The target is a HIRAN domain-containing protein from Sporomusaceae, possibly a single domain of it.

Target sequence: MLKSIAMTLSNSLVKHGLPRPQALKRAWAMAKQGQFNAKAVGVTFGLRQTALMRLKKYSKEVITILLVHEPNQYDKNAVAVKVSVNRGRAFTIGYLPKLTASLWGRLVDKQKAAAKIVKITGGNGKNLGINFKLQLVA

Starting nanobody, numbered sequentially along the chain: EVQLVESGGGLVQAGGSLGLSCSASGLTSRIFEMGWYRQAPGKQREFVARIFTFGDANYADTVKGRFTISRDNAKNTVYLQMNSLKPEDTAVYYCSSLTVSGKYYWGQGTLVTVSS

Predicted structure:
């Protein structure tokens, strides 16, 4: 369970410049923690603010977050954050932050990470956002 | 092929209780969560309850305190215990699962009728 996640995280940390022993120690600590707070970025692009405004009207319990590894020419680790209401058609609401995606992208690709919504943030003159927990799944 | 099979639906008097179950088979990815949705005649399908593989559960406000969702991860099975049933709980109840790969699946539904 945790070994596969820890090895994947360790390899990602080595790619970020940590020596193998430190990467392994940190990777095991992360694997044991299991849950991490996150926010989507890129939430102001296109129709995403309109989509967040509509999402804010729903109870969080009907909102599903899907993580999709979407490498592109700007970020080979990019992870799209998609949302669905009542398991309807998914809509891209943003992306994982670059550093988060660089650590979590391989776990998403290996089907070892998922997300649970926490809340829609913002409003009253501020841009809307979406907070969620990243969940390791072995 | 993935199959979700519901059971336990039927006719029950208001104030009564009913238990639903749903078993998943044919999955190629691990279940992240399973849950129940319902659709009454002339209404849109609505969320009832869900349970994550790690045990956390969520409920619609309309069923909190009356319904309890539980799971058997080894059997890929989810249960819905419905107590203190009301006529407005009458609906087709659909099981749904979300896998870690981000795919969701639906059962064919089981009818629950709550008579006055």
């Amino acid at each position: 369970m945790l070994k596969s996640i820890a090895m994947t995280l360790s390899n990602s940390l080595v790619k970020h410049g940590l020596p193998r022993p430190q990467a392994l120690k940190r990777a095991w600590a992360m694997a044991k923690q299991g849950q991490f707070n996150a926010k989507a970025v890129g939430v102001t692009f296109g129709l995403r603010q309109t989509a967040l405004m509509r999402l804010k009207k729903y109870s969080k319990e009907v909102i599903t977050i899907l993580l999709v590894h979407e490498p592109n020419q700007y970020d080979k680790n990019a992870v799209a954050v998609k949302v669905s209401v009542n398991r309807g058609r998914a809509f891209t609401i943003g992306y994982l932050p670059k550093l988060t995606a660089s650590l979590w992208g391989r776990l998403v690709d290996k089907q070892k990470a998922a997300a649970k919504i926490v809340k829609i943030t913002g409003g009253n003159g501020k841009n809307l956002g979406i907070n969620f927990k990243l969940q390791l799944v072995a | 092929e993935v199959q979700l099979v519901e059971s336990g639906g039927g006719l029950v008097q208001a104030g009564g209780s009913l238990g639903l179950s749903c078993s998943a088979s044919g999955l190629t990815s691990r279940i992240f969560e399973m849950g129940w949705y319902r659709q009454a005649p002339g209404k849109q399908r609505e969320f009832v309850a869900r349970i994550f593989t790690f045990g956390d559960a969520n409920y619609a406000d309309t069923v909190k305190g009356r319904f309890t969702i539980s799971r058997d991860n080894a059997k890929n099975t989810v249960y819905l215990q419905m107590n203190s049933l009301k006529p407005e709980d009458t609906a087709v109840y659909y099981c749904s699962s979300l896998t870690v790969s981000g795919k969701y699946y639906w059962g064919q539904g089981t009818l629950v009728t709550v008579s006055s």

All structures and binding effects described here come from computation, and none has been measured.

Design 1. With the starting nanobody as the reference, what does L98->F in CDR3 do?

Result: Predicted binding is reduced. L98 packs against the target's L66, whereas the phenylalanine variant has no reliable pose. The rigid ring may fit this hydrophobic contact less well than leucine.

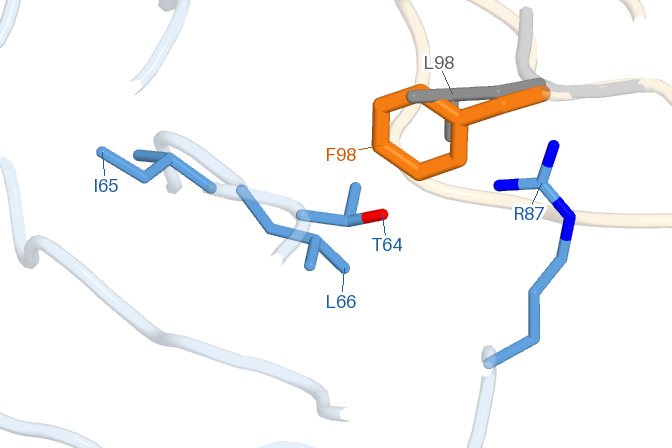
L98->F near target T64, I65, L66 and R87, with the old side chain gray, the new one orange and target residues blue. In every panel, a dashed line is a polar contact in that particular model; the text counts only contacts that most of the models share.

Design 2. How does Y104->I, also in CDR3, compare with the reference?

Result: Predicted affinity rises, and this becomes the reference. Y104 lay against target L66 and R87 and hydrogen-bonded to S84; isoleucine keeps only the R87 contact. Meanwhile, binder R50 gains hydrogen bonds to the backbone of target K60 and I63. The smaller side chain may let the nanobody settle in a way that favors those bonds.

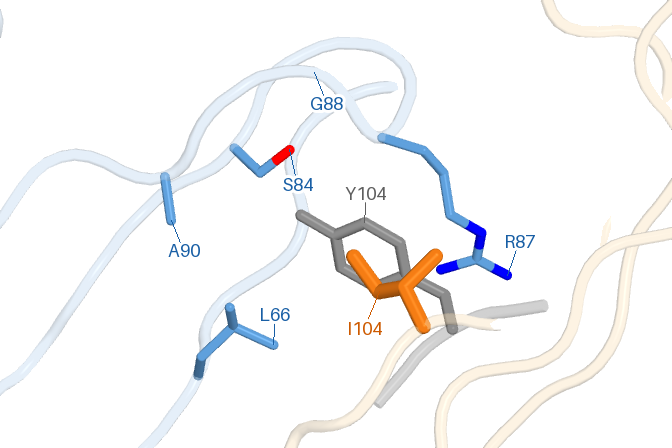
Y104->I near target L66, S84 and R87.

Design 3. What happens with G35->F in CDR1?

Result: The mutation is predicted to be harmful. G35 only grazes target R87, and with phenylalanine the binder cannot be placed with confidence. There may be too little room here for a ring.

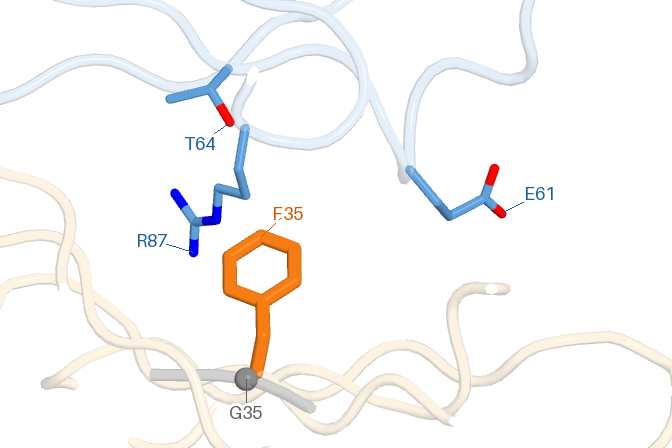
G35->F near target E61, T64 and R87.

Design 4. What is the effect of G102->W in CDR3?

Result: It is predicted to diminish binding. The glycine makes marginal contact with target L66, and tryptophan yields no trustworthy model of the complex. The loop may depend on glycine's small size or backbone freedom.

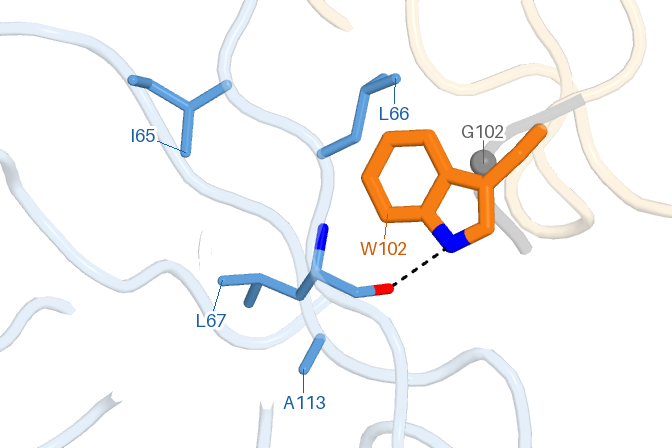
G102->W near target I65, L66, L67 and A113.

Design 5. How does the complex respond to F52->L in CDR2?

Result: Predicted affinity falls sharply. F52 rests against target K116, while the leucine variant's pose is too uncertain to interpret. An aromatic face can cover a lysine's hydrocarbon stem and attract its charge, so hydrophobicity alone may be insufficient.

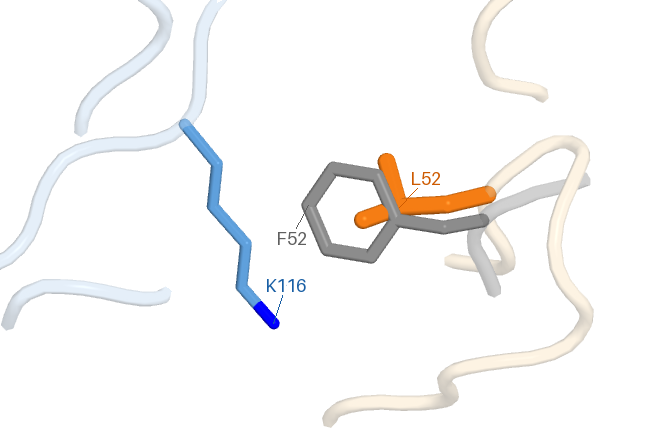
F52->L beside target K116.

Design 6. Back in CDR3, what does G102->R do?

Result: Predicted binding is reduced. Arginine packs against target L66 and V68, where glycine scarcely reached L66, so the added contacts do not explain the loss. As with tryptophan, the cost may lie in giving up a compact, flexible residue.

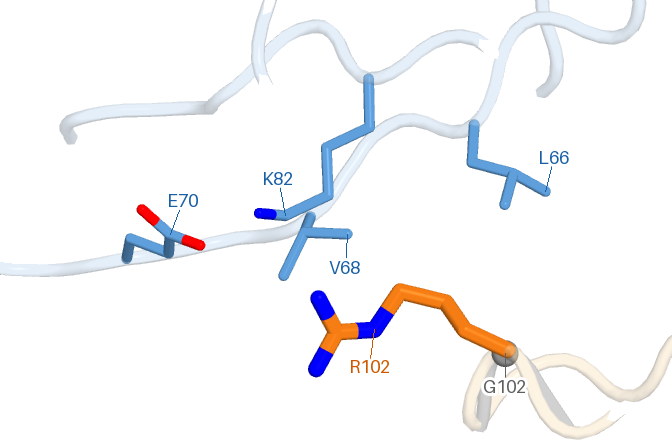
G102->R near target L66, V68, E70 and K82, with the old binder laid onto the new pose.

Design 7. What follows from F32->W in CDR1?

Result: It is predicted to boost binding greatly and joins Y104->I in the reference. F32 covered target A114, A115, Q135 and V137. Tryptophan keeps these contacts, extends to K116 and hydrogen-bonds to the A115 backbone, although binder S96 stops packing against target R87. The indole probably suits this strand because it combines a broad surface with an NH donor that phenylalanine lacks.

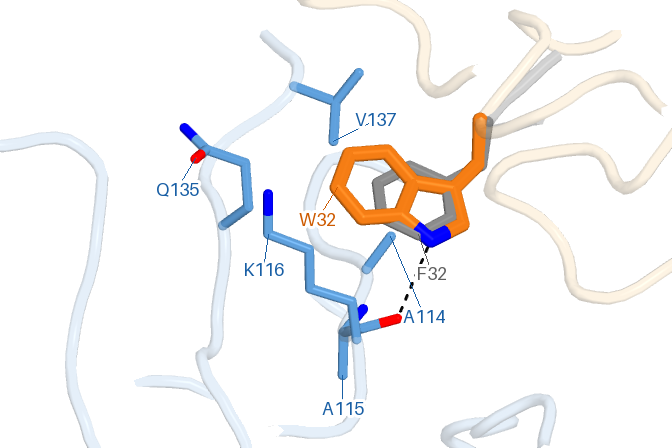
F32->W against target A114, A115, K116, Q135 and V137.

Design 8. How does R30->Y in CDR1 fare?

Result: It is predicted to destabilize the complex. R30 packs against target A138 and hydrogen-bonds to the backbone of V137 and A138, at the end of the chain shown. Tyrosine lies against both residues without those bonds, suggesting that polar contacts matter more here than extra packing.

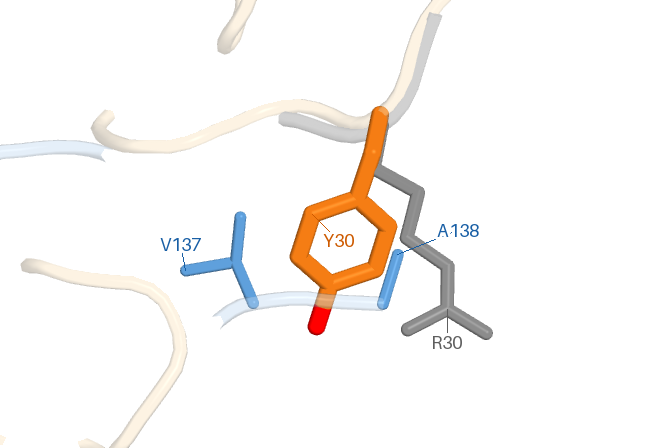
R30->Y near target V137 and A138.

Design 9. What does F54->D in CDR2 change?

Result: Predicted binding is improved, and the reference now carries this mutation too. F54 packed against target Q135; aspartate hydrogen-bonds to it and forms a salt bridge with K116. A carboxylate seems better matched to this polar, positively charged spot, even though binder V100 loses contact with target K112.

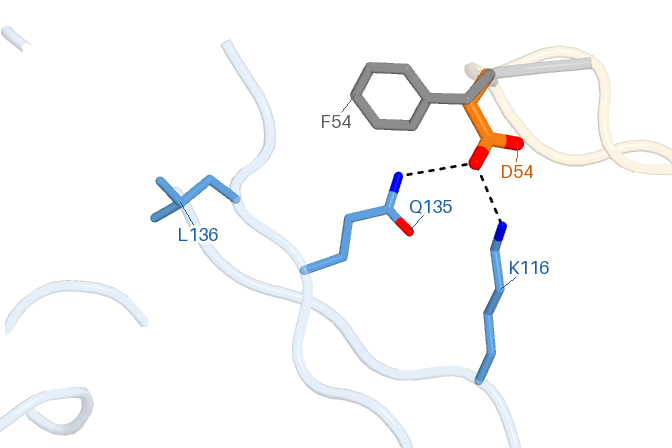
F54->D near target K116, Q135 and L136.

Design 10. What about S97->D in CDR3?

Result: Predicted affinity falls. Both residues only brush target R87, so the new charge makes no salt bridge. The backbone of binder S96 gains a hydrogen bond to R87, but binder S29 loses its bond to target Q111, and W32 loses both packing and hydrogen bonding with target A115. These CDR1 losses plausibly outweigh the gain.

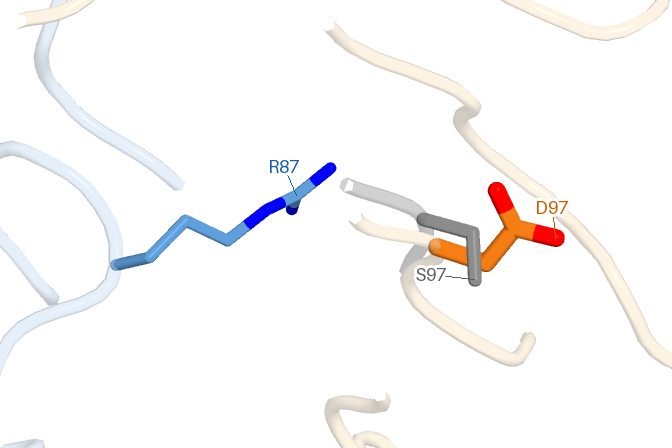
S97->D near target R87.

Design 11. How does R50->I in CDR2 affect the interface?

Result: It is predicted to diminish binding. R50 packs against target E61 and hydrogen-bonds to the backbone of K60, E61 and I63. Isoleucine is shorter, has no side-chain donors, and hardly reaches E61 or R87. New packing between binder E33 and target R87 apparently cannot replace the lost bonds.

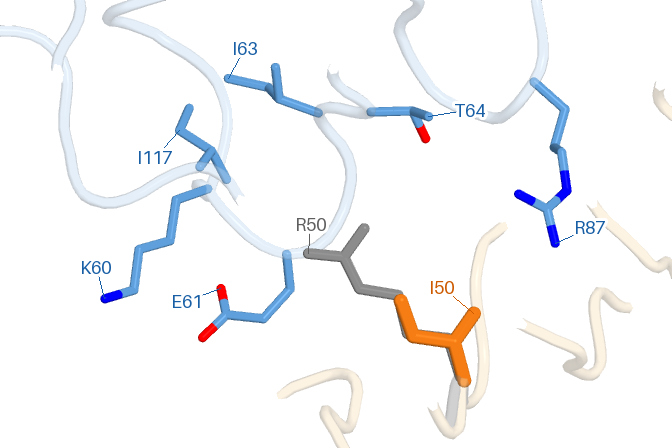
R50->I near target K60, E61, I63 and R87.

Design 12. What comes of V100->L in CDR3?

Result: Predicted binding is essentially unchanged, so the reference keeps valine. Either side chain packs against target Q111 and V137. Binder E33 gains packing with target R87, while W32 and S101 lose theirs with target A115 and Q111, respectively. The site appears to accept either aliphatic residue.

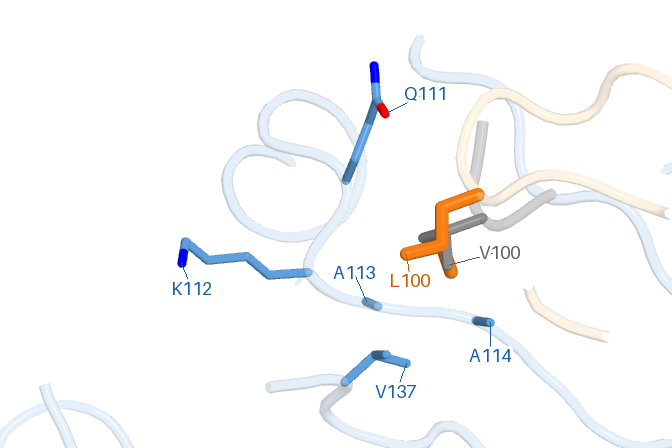
V100->L near target Q111, A114 and V137.

Design 13. What is the consequence of S96->Q in CDR3?

Result: The mutation is predicted to be harmful. Glutamine retains serine's hydrogen bond to target R87 and adds packing against it, as do binder E33 and L98. However, R87 now lies close to binder R50. Repulsion between these positive charges may cancel the benefit.

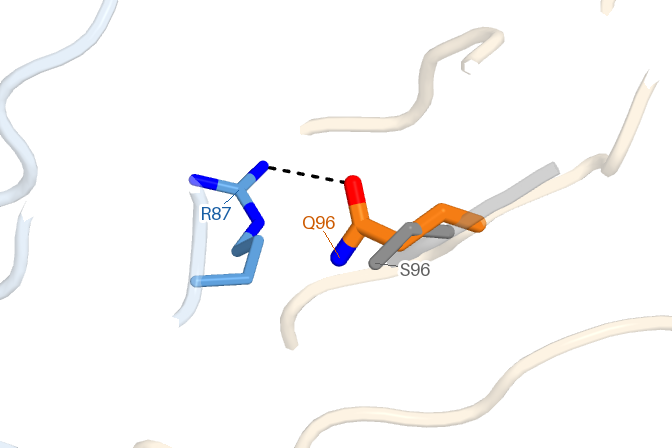
S96->Q beside target R87.

Design 14. Returning to CDR2, how does F52->D compare?

Result: It is predicted to destabilize the complex severely. Aspartate still packs against target K116 and adds a salt bridge, and binder I104 gains contact with target L66. Yet binder S29 loses its bond to target Q111, and W32 loses its packing and bond with target A115. Together with the leucine result, this suggests that the ring at 52 helps seat the binder. Binder D54 and D56 already pair with K116, so another acid may add little.

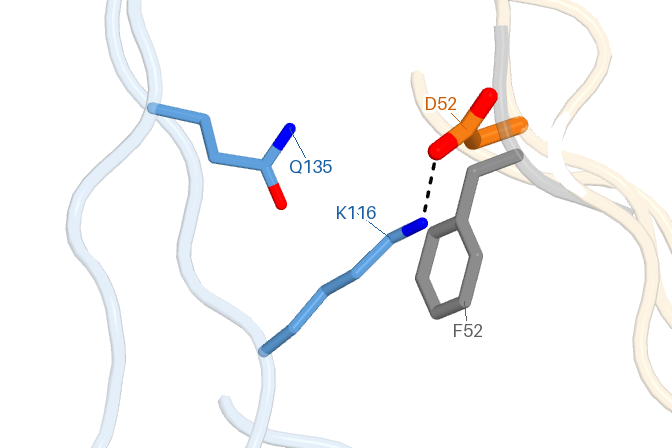
F52->D near target K116 and Q135.

Design 15. What does S101->Q in CDR3 do?

Result: It is predicted to be harmless but brings no clear gain, and is not kept. Glutamine rests against target Q111 just as serine does, and its longer side chain finds no new partner.

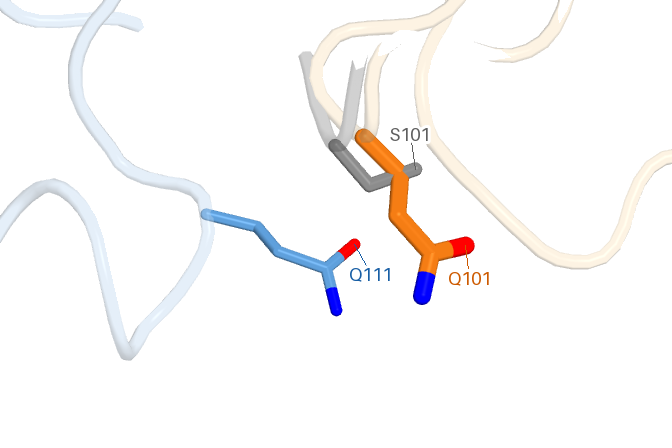
S101->Q beside target Q111.

Design 16. And S101->E at the same position?

Result: Predicted binding is again about unchanged, and serine stays. Glutamate preserves the packing with target Q111, although binder S29 loses its hydrogen bond to that residue. Position 101 seems tolerant, and the S29 bond alone may contribute little.

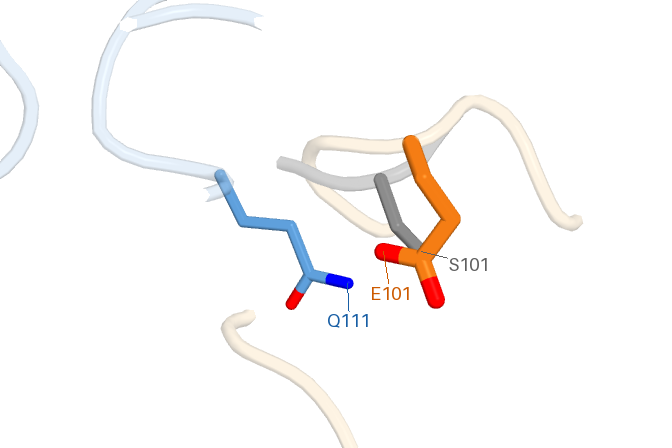
S101->E beside target Q111.

Design 17. What happens with M34->P in CDR1?

Result: Predicted affinity drops steeply. Neither residue has more than glancing contact with target R87. Binder Y37 and the E33 backbone gain hydrogen bonds to R87, and R50 gains one to target T64. However, the S29 bond to target Q111 disappears, along with W32's packing and bond to target A115. Proline restricts the backbone and lacks an amide hydrogen, so it may distort the segment that positions W32.

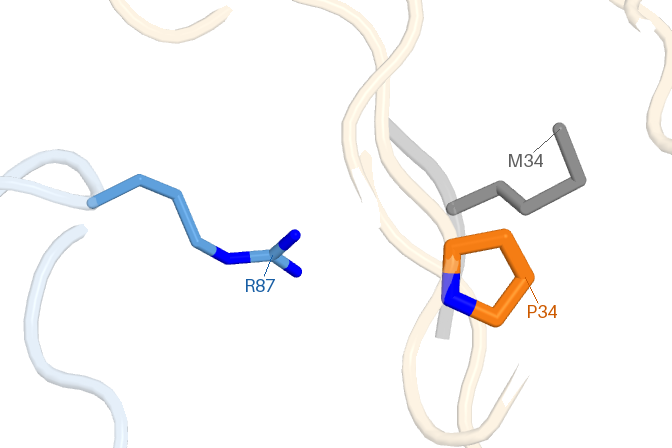
M34->P near target R87.

The best design overall is design 9, carrying F32->W + F54->D + Y104->I. Its predicted binding is greatly improved over the start, and its interface is modelled with confidence.

Final sequence: EVQLVESGGGLVQAGGSLGLSCSASGLTSRIWEMGWYRQAPGKQREFVARIFTDGDANYADTVKGRFTISRDNAKNTVYLQMNSLKPEDTAVYYCSSLTVSGKIYWGQGTLVTVSS

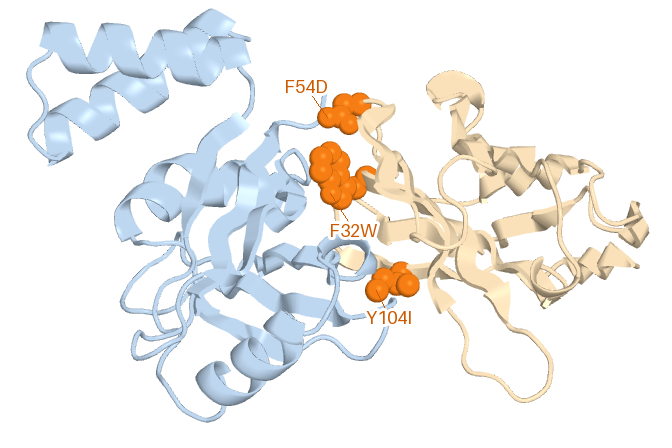
The whole final complex, with the target pale blue, the binder pale orange and the side chains that differ from the start as orange spheres.

For the target's strand surface around A114 to K116 and Q135, the predictions favor tryptophan at binder position 32, supplying broad packing and a backbone hydrogen bond. Target K116 is best served by an aromatic ring at 52 together with acids at 54 and 56, although 56 was not varied. Arginines at binder positions 30 and 50 are favored for reaching the target backbone at A138 and around K60 to I63.

Around target R87, the preferred model has a salt bridge from binder E33, a hydrogen bond from the small S96, and packing from Y37, I104 and W106. Leucine at binder position 98 suits target T64 and L66. Position 100 accepts valine or leucine, and 101 accepts serine, glutamine or glutamate.

The predictions argue against bulky replacements for binder G35 and G102, phenylalanine at 98, proline at 34, and aspartate at 52 or 97. They also disfavor losing the ring at 52 or the arginine donors at 30 and 50. Added contacts tend not to pay when they come with the loss of W32's bond to the target or bring like charges together.